Reading replacements in a minibinder against a TlpA family protein

The target is a TlpA disulfide reductase family protein from Oxalobacteraceae.

Target sequence: MTMTLPDSKGQPQKLSQWQGKFLVVNFWATWCAPCVQEMPELSALQNELAAKNIQLLGLGIDSPGNIAEFAEKYKITYPLFAAGMEGTELSRQLGNQAGGLPFTVLIAPDGSLVKSYLGRLKMDELRADITKLTM

Starting binder sequence: SISFAELVKRLARQMEGPTPEPIQRVVMRAMELEETGKATEEKRRKILKELEELIEEYKEYLKNQ

In silico complex, binder last:
């Protein structure tokens, strides 16, 4: 992805900086109940993913201020970005026909979309899928 | 008292399944309005009504699936 998005501090960041890694891209919002229910579980999974050279990214349909407040309250340490409604459009381009939240995609190191999930994640399924897809 | 921004979030969180794009657009419009610092009570009330109606519409749709 060649997009530039503001992070939780409002600073522009190029998503291409993670090009070449296996990516778990989560589309979310602080006002989305199933989104916020799954994010602490995703954050807990982060160290396991990082050990496998897998990068978790959160694209929020939200303001930088709301995202920063949420991250501090729930100690979310993986990168979060304020994508706004352009984030929902991106999720449509990645197969989210309805544009619903939450939506999660797995992107292989070559940039190909290998799996997507609409709705609250089931962490055991996500973990099993990642293991299969990364050998 | 509950701020407008917090009330908007509480209403949107009533969606238990995937949150559809029309609701996302109203919530983001509410946030943009509050960032201006110039929202009138009339504009806030209109947004809250629109949000409540969308949420009720989609909750009813989901019951019938």
């Amino acid at each position: 992805m060649t997009m530039t998005l503001p992070d939780s501090k409002g600073q522009p960041q190029k998503l291409s900086q993670w090009q070449g890694k296996f990516l778990v891209v989560n589309f979310w919002a602080t006002w989305c109940a199933p989104c916020v229910q799954e994010m602490p579980e995703l954050s807990a999974l982060q160290n396991e993913l990082a050990a496998k050279n897998i990068q978790l990214l959160g694209l929020g349909i939200d303001s930088p201020g709301n995202i920063a407040e949420f991250a501090e309250k729930y100690k979310i340490t993986y990168p979060l970005f304020a994508a706004g409604m352009e984030g929902t459009e991106l999720s449509r381009q990645l197969g989210n026909q309805a544009g619903g939240l939450p939506f999660t995609v797995l992107i292989a190191p070559d940039g190909s979309l290998v799996k997507s999930y609409l709705g609250r994640l089931k962490m055991d399924e996500l973990r099993a899928d990642i293991t299969k897809l990364t050998m | 008292s509950i701020s407008f921004a917090e009330l908007v979030k509480r209403l949107a969180r009533q969606m238990e399944g995937p949150t559809p794009e029309p609701i996302q657009r109203v919530v983001m419009r509410a946030m943009e309005l509050e960032e201006t610092g110039k929202a009138t009570e009339e504009k806030r009330r209109k947004i809250l009504k629109e949000l409540e109606e969308l949420i009720e519409e989609y909750k009813e749709y989901l019951k019938n699936q």

All structures and binding effects described here are computed predictions, and none has been measured.

Problem: Binder Lys9 rests against target Trp31 and hydrogen-bonds to target Asn66, while binder Glu35 grazes target Ser63. What do p.Lys9Leu and p.Glu35Gln do to the starting design?

Solution: Predicted binding is greatly reduced, and no reliable complex emerges. Leucine may suit the space beside Trp31 poorly, but either replacement could be responsible.

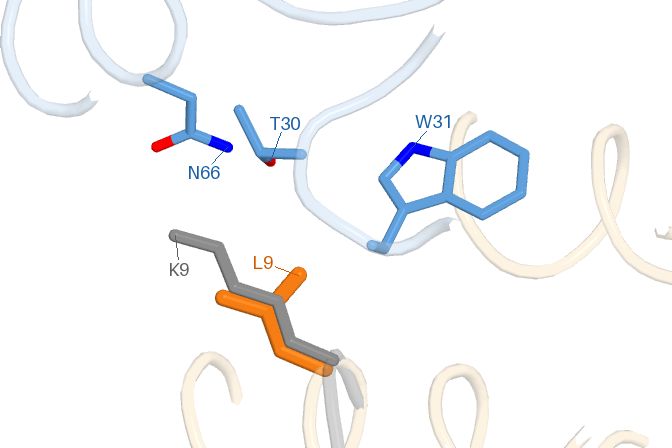
Replacement p.Lys9Leu near target Thr30, Trp31 and Asn66, with the old side chain gray, the new one orange and target residues blue. The close-ups each come from a single predicted structure, whose polar contacts are dashed; the text counts only contacts that most of the models share.

Problem: Binder Arg25, in the second helix, lies against target Met85. How does p.Arg25Tyr fare?

Solution: It sharply reduces predicted binding, leaving the binder's placement uncertain. A rigid, neutral ring probably cannot stand in for arginine's flexible, positively charged chain.

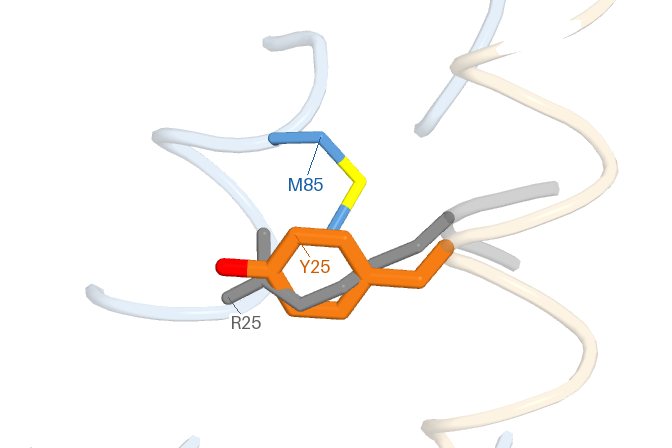
Replacement p.Arg25Tyr beside target Met85.

Problem: Binder Met31 contacts target Trp31 and Asp62, while binder Lys59 has no lasting target contact. What follows from p.Met31Leu with p.Lys59Arg?

Solution: Predicted binding is essentially unchanged, and the starting design is kept. Leu31 only brushes target Trp31, Asp62 and Asn66, and Arg59 stays clear. Binder Arg13 and Pro18 also lose contact with target Ala33 and Leu118, respectively, so these contacts seem dispensable.

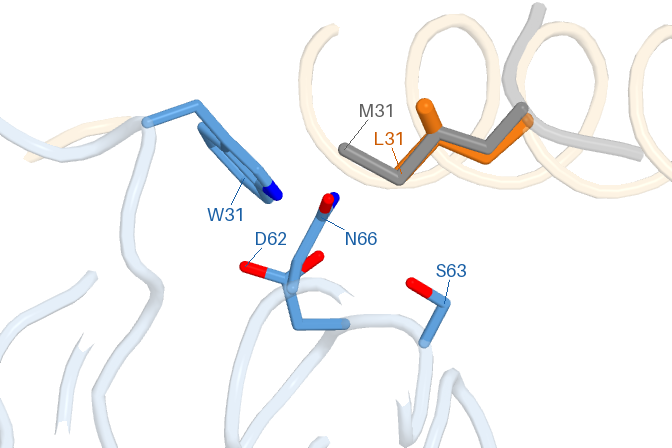
Replacement p.Met31Leu near target Trp31, Asp62 and Asn66.

Problem: Binder Arg13 touches target Trp31 and Ala33 and hydrogen-bonds to the target's Thr30 backbone. Binder Glu21 meets target Met85 and Thr88 and forms a salt bridge with target Arg92. What about p.Arg13Gly with p.Glu21Leu?

Solution: A large reduction in predicted binding follows, with no dependable arrangement of the chains. Glycine removes a side chain and can loosen a helix, while leucine cannot form the salt bridge. Either could contribute.

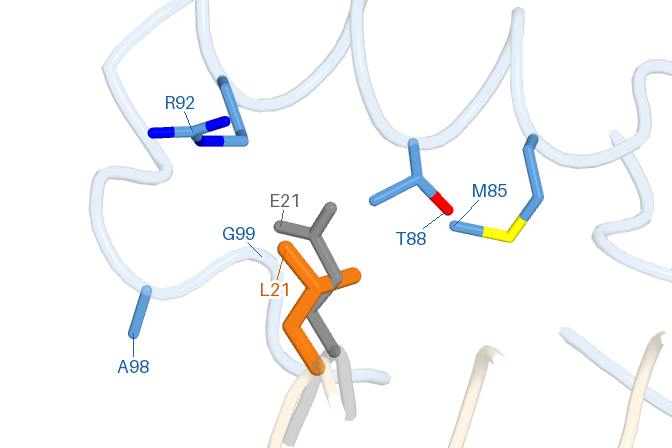
Replacement p.Glu21Leu near target Met85, Thr88 and Arg92.

Problem: Binder loop residue Met15 skims target Ala33 and Pro34. Binder Gln24 sits against target Trp31, Met85 and Leu101, hydrogen-bonding to the target's Thr88 and Gly99 backbone. What do p.Met15Ile and p.Gln24Glu do?

Solution: The pair reduces predicted binding. Ile15 keeps the same light contacts. Glu24 holds on to Trp31, Thr88 and Leu101 and reaches target Ile61, but loses Met85 and the Gly99 bond. Binder Glu21 also leaves Met85, and binder Met31 leaves Trp31. Glutamate's inability to donate a hydrogen bond is a plausible cause, though the replacements are not separated.

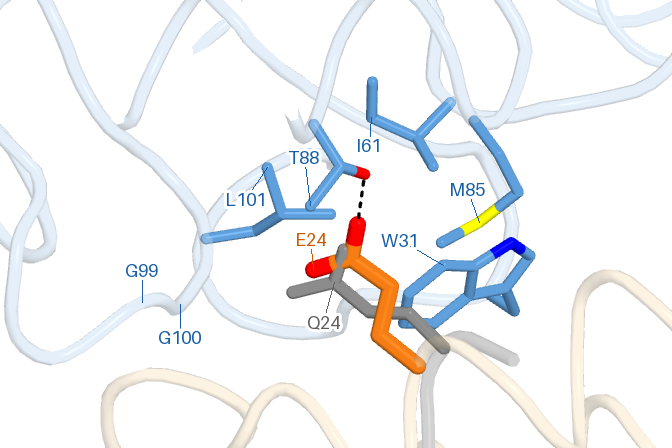
Replacement p.Gln24Glu among target Trp31, Met85, Thr88, Gly99 and Leu101.

Problem: Binder Glu21 pairs with target Arg92 and touches target Met85 and Thr88. What is the effect of p.Glu21Arg alone?

Solution: Predicted binding is severely reduced, and the binder finds no convincing position. The likely reason is that the salt bridge disappears and a positive charge now faces Arg92.

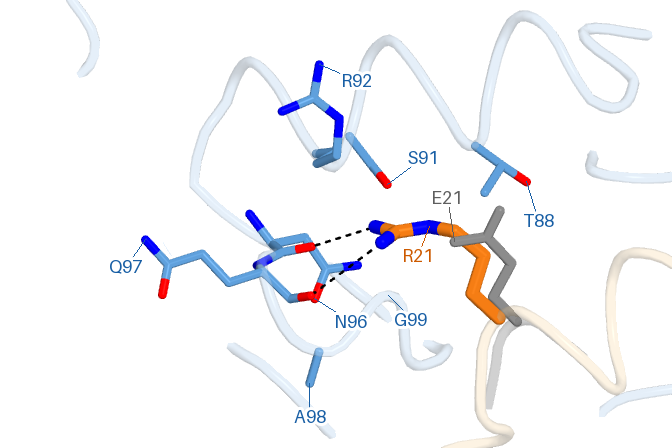
Replacement p.Glu21Arg near target Thr88 and Arg92.

Problem: Binder Lys9, in the first helix, contacts target Trp31 and Asn66. How does p.Lys9Ile compare?

Solution: Here predicted binding is reduced. Ile9 still touches Trp31 but makes no bond to Asn66, and binder Met31 slips off Trp31. A short, branched side chain may fit this spot less well than a long, flexible one.

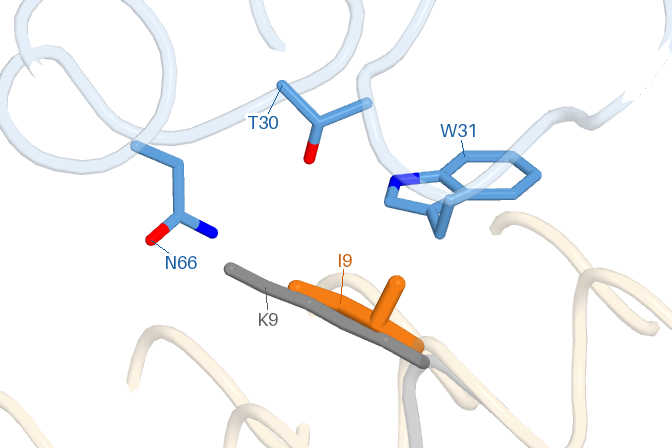
Replacement p.Lys9Ile near target Thr30, Trp31 and Asn66.

Problem: Binder Glu16 and Glu35 lightly touch target Pro34 and Ser63, respectively. What happens with p.Glu16Tyr and p.Glu35Tyr?

Solution: Together they greatly reduce predicted binding, and no trustworthy complex is modelled. Such faint original contacts do not explain the loss, although added bulk or the removal of negative charge might.

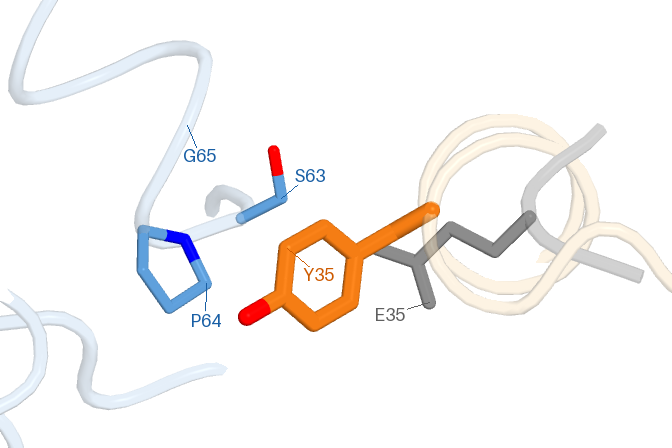
Replacement p.Glu35Tyr near target Ser63, Pro64 and Gly65.

Problem: Binder Ala12 and Arg13 both lie against target Trp31, and Arg13 also reaches the target's Ala33 and Thr30 backbone. What comes of p.Ala12Gln with p.Arg13Ala?

Solution: The reduction in predicted binding is large, and the docking becomes uncertain. Glutamine may crowd Trp31, while alanine gives up arginine's reach.

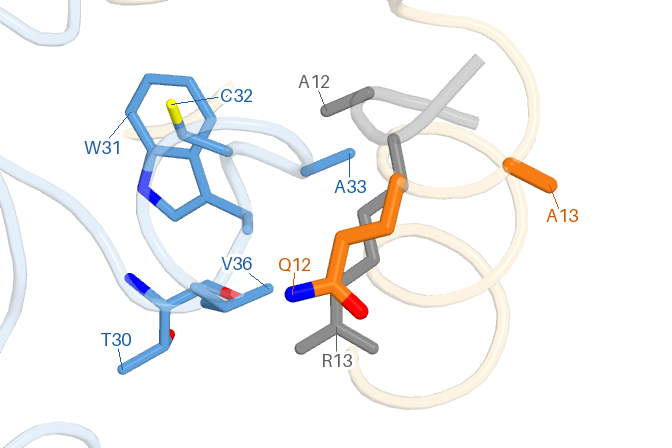
Replacements p.Ala12Gln and p.Arg13Ala, laid onto the earlier design's pose near target Thr30, Trp31 and Ala33.

Problem: In the binder's loop, Glu16 grazes target Pro34 and Pro18 rests on target Leu118. What do p.Glu16Gly and p.Pro18Val do?

Solution: Predicted binding is improved, and this becomes the best design so far. Gly16 still brushes Pro34, while Val18 contacts target Gly100 as well as Leu118. A more flexible loop may let valine settle against the target, though neither replacement can be credited alone.

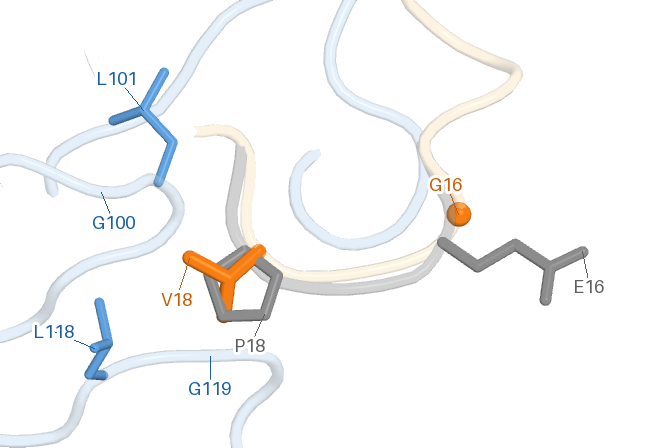
Replacements p.Pro18Val and p.Glu16Gly, with target Gly100, Leu101, Leu118 and Gly119.

Problem: Binder Lys9 contacts target Trp31 and Asn66. Binder Thr19 also touches Trp31, and its backbone hydrogen-bonds to that of target Leu101. How do p.Lys9Met and p.Thr19Val affect the best design so far?

Solution: They improve predicted binding, and both are carried forward. Met9 keeps Trp31 without bonding to Asn66. Val19 retains threonine's contacts and adds target Cys32, while binder Arg13 loses its bond to target Thr30. Methionine is unbranched like lysine, and valine is a nonpolar match for threonine's shape, so either may pack better around Trp31.

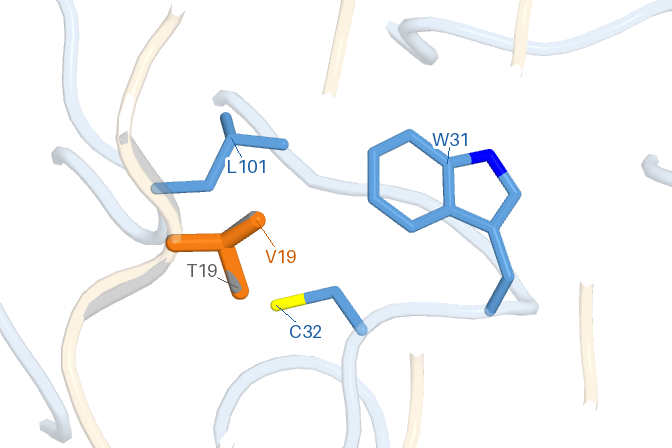
Replacement p.Thr19Val near target Trp31, Cys32 and Leu101.

Problem: Binder Ala12 sits against target Trp31. What does p.Ala12Arg do to the best design so far?

Solution: Predicted binding is strongly reduced, with no credible placement of the binder. As with glutamine earlier, there is probably too little room for a long side chain.

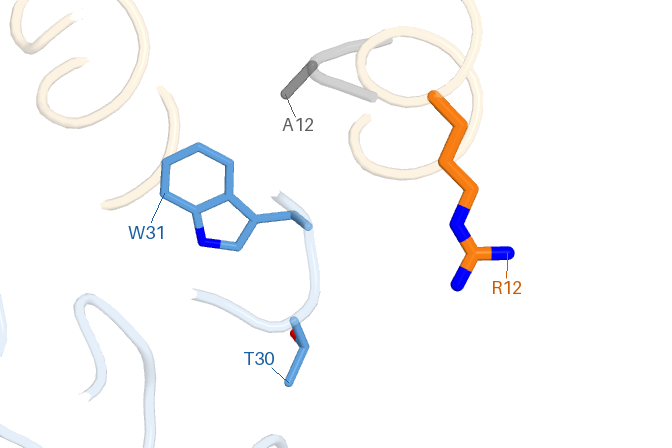
Replacement p.Ala12Arg, laid onto the earlier design's pose beside target Thr30 and Trp31.

Problem: Binder Val19 contacts target Trp31 and Cys32 and bonds to the backbone of target Leu101. What about p.Val19Ile?

Solution: Predicted binding stays about the same, so valine is retained. Ile19 preserves those interactions and also packs against target Pro34 and Leu101. The extra carbon seems to fit, but more contact brings no clear gain.

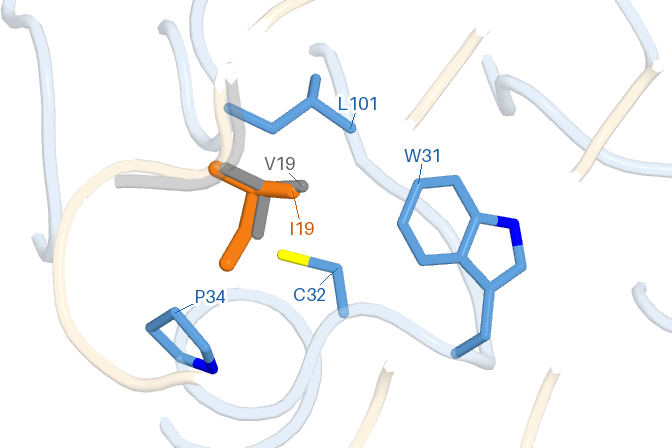
Replacement p.Val19Ile among target Trp31, Cys32, Pro34 and Leu101.

Problem: Binder Arg13 leans on target Trp31, and binder Glu21 meets target Met85, Thr88 and Arg92. How do p.Arg13Glu and p.Glu21Trp fare?

Solution: This design has far lower predicted binding and no well-defined complex. Losing the Arg92 salt bridge would fit the other results at position 21, but tryptophan's bulk or the charge reversal at 13 could also matter.

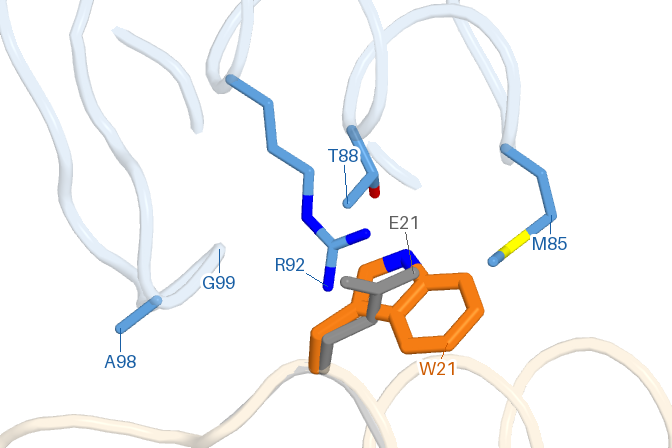
Replacement p.Glu21Trp near target Met85, Thr88 and Arg92.

Problem: Binder Val19 adjoins target Trp31, Cys32 and Leu101, while binder Met28 lies on target Ile61, Asp62 and Met85. What follows from p.Val19Phe with p.Met28Arg?

Solution: Predicted binding is heavily reduced, and the chains cannot be placed together reliably. Phenylalanine may overfill a space that accepts isoleucine, or arginine may bury a charge against Ile61 and Met85.

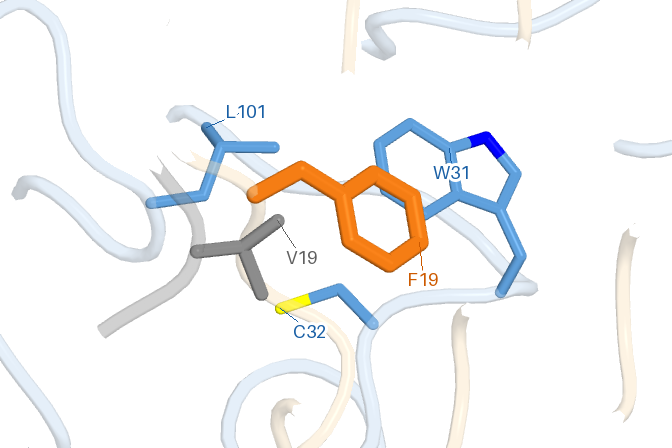
Replacement p.Val19Phe, laid onto the earlier design's pose near target Trp31, Cys32 and Leu101.

Problem: Binder Leu62, in the third helix, makes no stable contact with the target. What does p.Leu62Glu do?

Solution: Predicted binding is improved, and the replacement is kept. Glu62 also stays off the target, although binder Arg13 regains its hydrogen bond to the target's Thr30 backbone. Direct contacts do not explain the gain, which may arise through the binder's fold or charge.

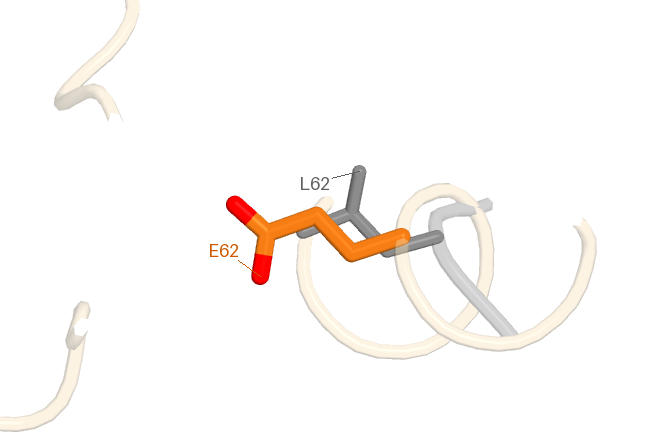
Replacement p.Leu62Glu, with no target residue close enough to be drawn.

The best design overall carries p.Lys9Met, p.Glu16Gly, p.Pro18Val, p.Thr19Val and p.Leu62Glu. Its predicted binding is greatly improved over the start, and its interface is modelled with confidence.

Final binder sequence: SISFAELVMRLARQMGGVVPEPIQRVVMRAMELEETGKATEEKRRKILKELEELIEEYKEYEKNQ

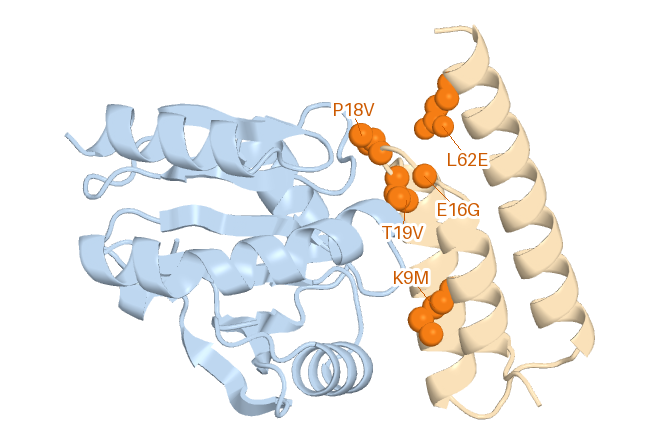
The final complex, with the target pale blue, the binder pale orange and side chains that differ from the start as orange spheres.

The predictions favor a binder that surrounds target Trp31, here with binder Met9, Ala12, Arg13, Val19, Gln24, Val27 and Met31. Position 9 appears to suit a long, unbranched side chain, and position 12 a small one. Arg13 is worth keeping, although it is never replaced alone. In the binder's loop, the favored combination is Gly16, Val18 against target Gly100 and Leu118, and valine or isoleucine at 19, whose backbone bonds to target Leu101.

Along the binder's second helix, the predictions favor Glu21 opposite target Arg92, and Gln24 bonding to target Thr88 and Gly99. They also favor retaining Arg25, which touches target Met85 and forms a salt bridge with target Glu89 in the final model, and Met28 against target Ile61 and Met85. Away from the interface, glutamate is preferred to leucine at binder position 62.

The clearest binder replacements to avoid, each reducing predicted binding by itself, are isoleucine at 9, arginine at 12 or 21, and tyrosine at 25. Glutamate at 24, phenylalanine at 19 and arginine at 28 are also suspect, though the evidence against them comes only from paired replacements.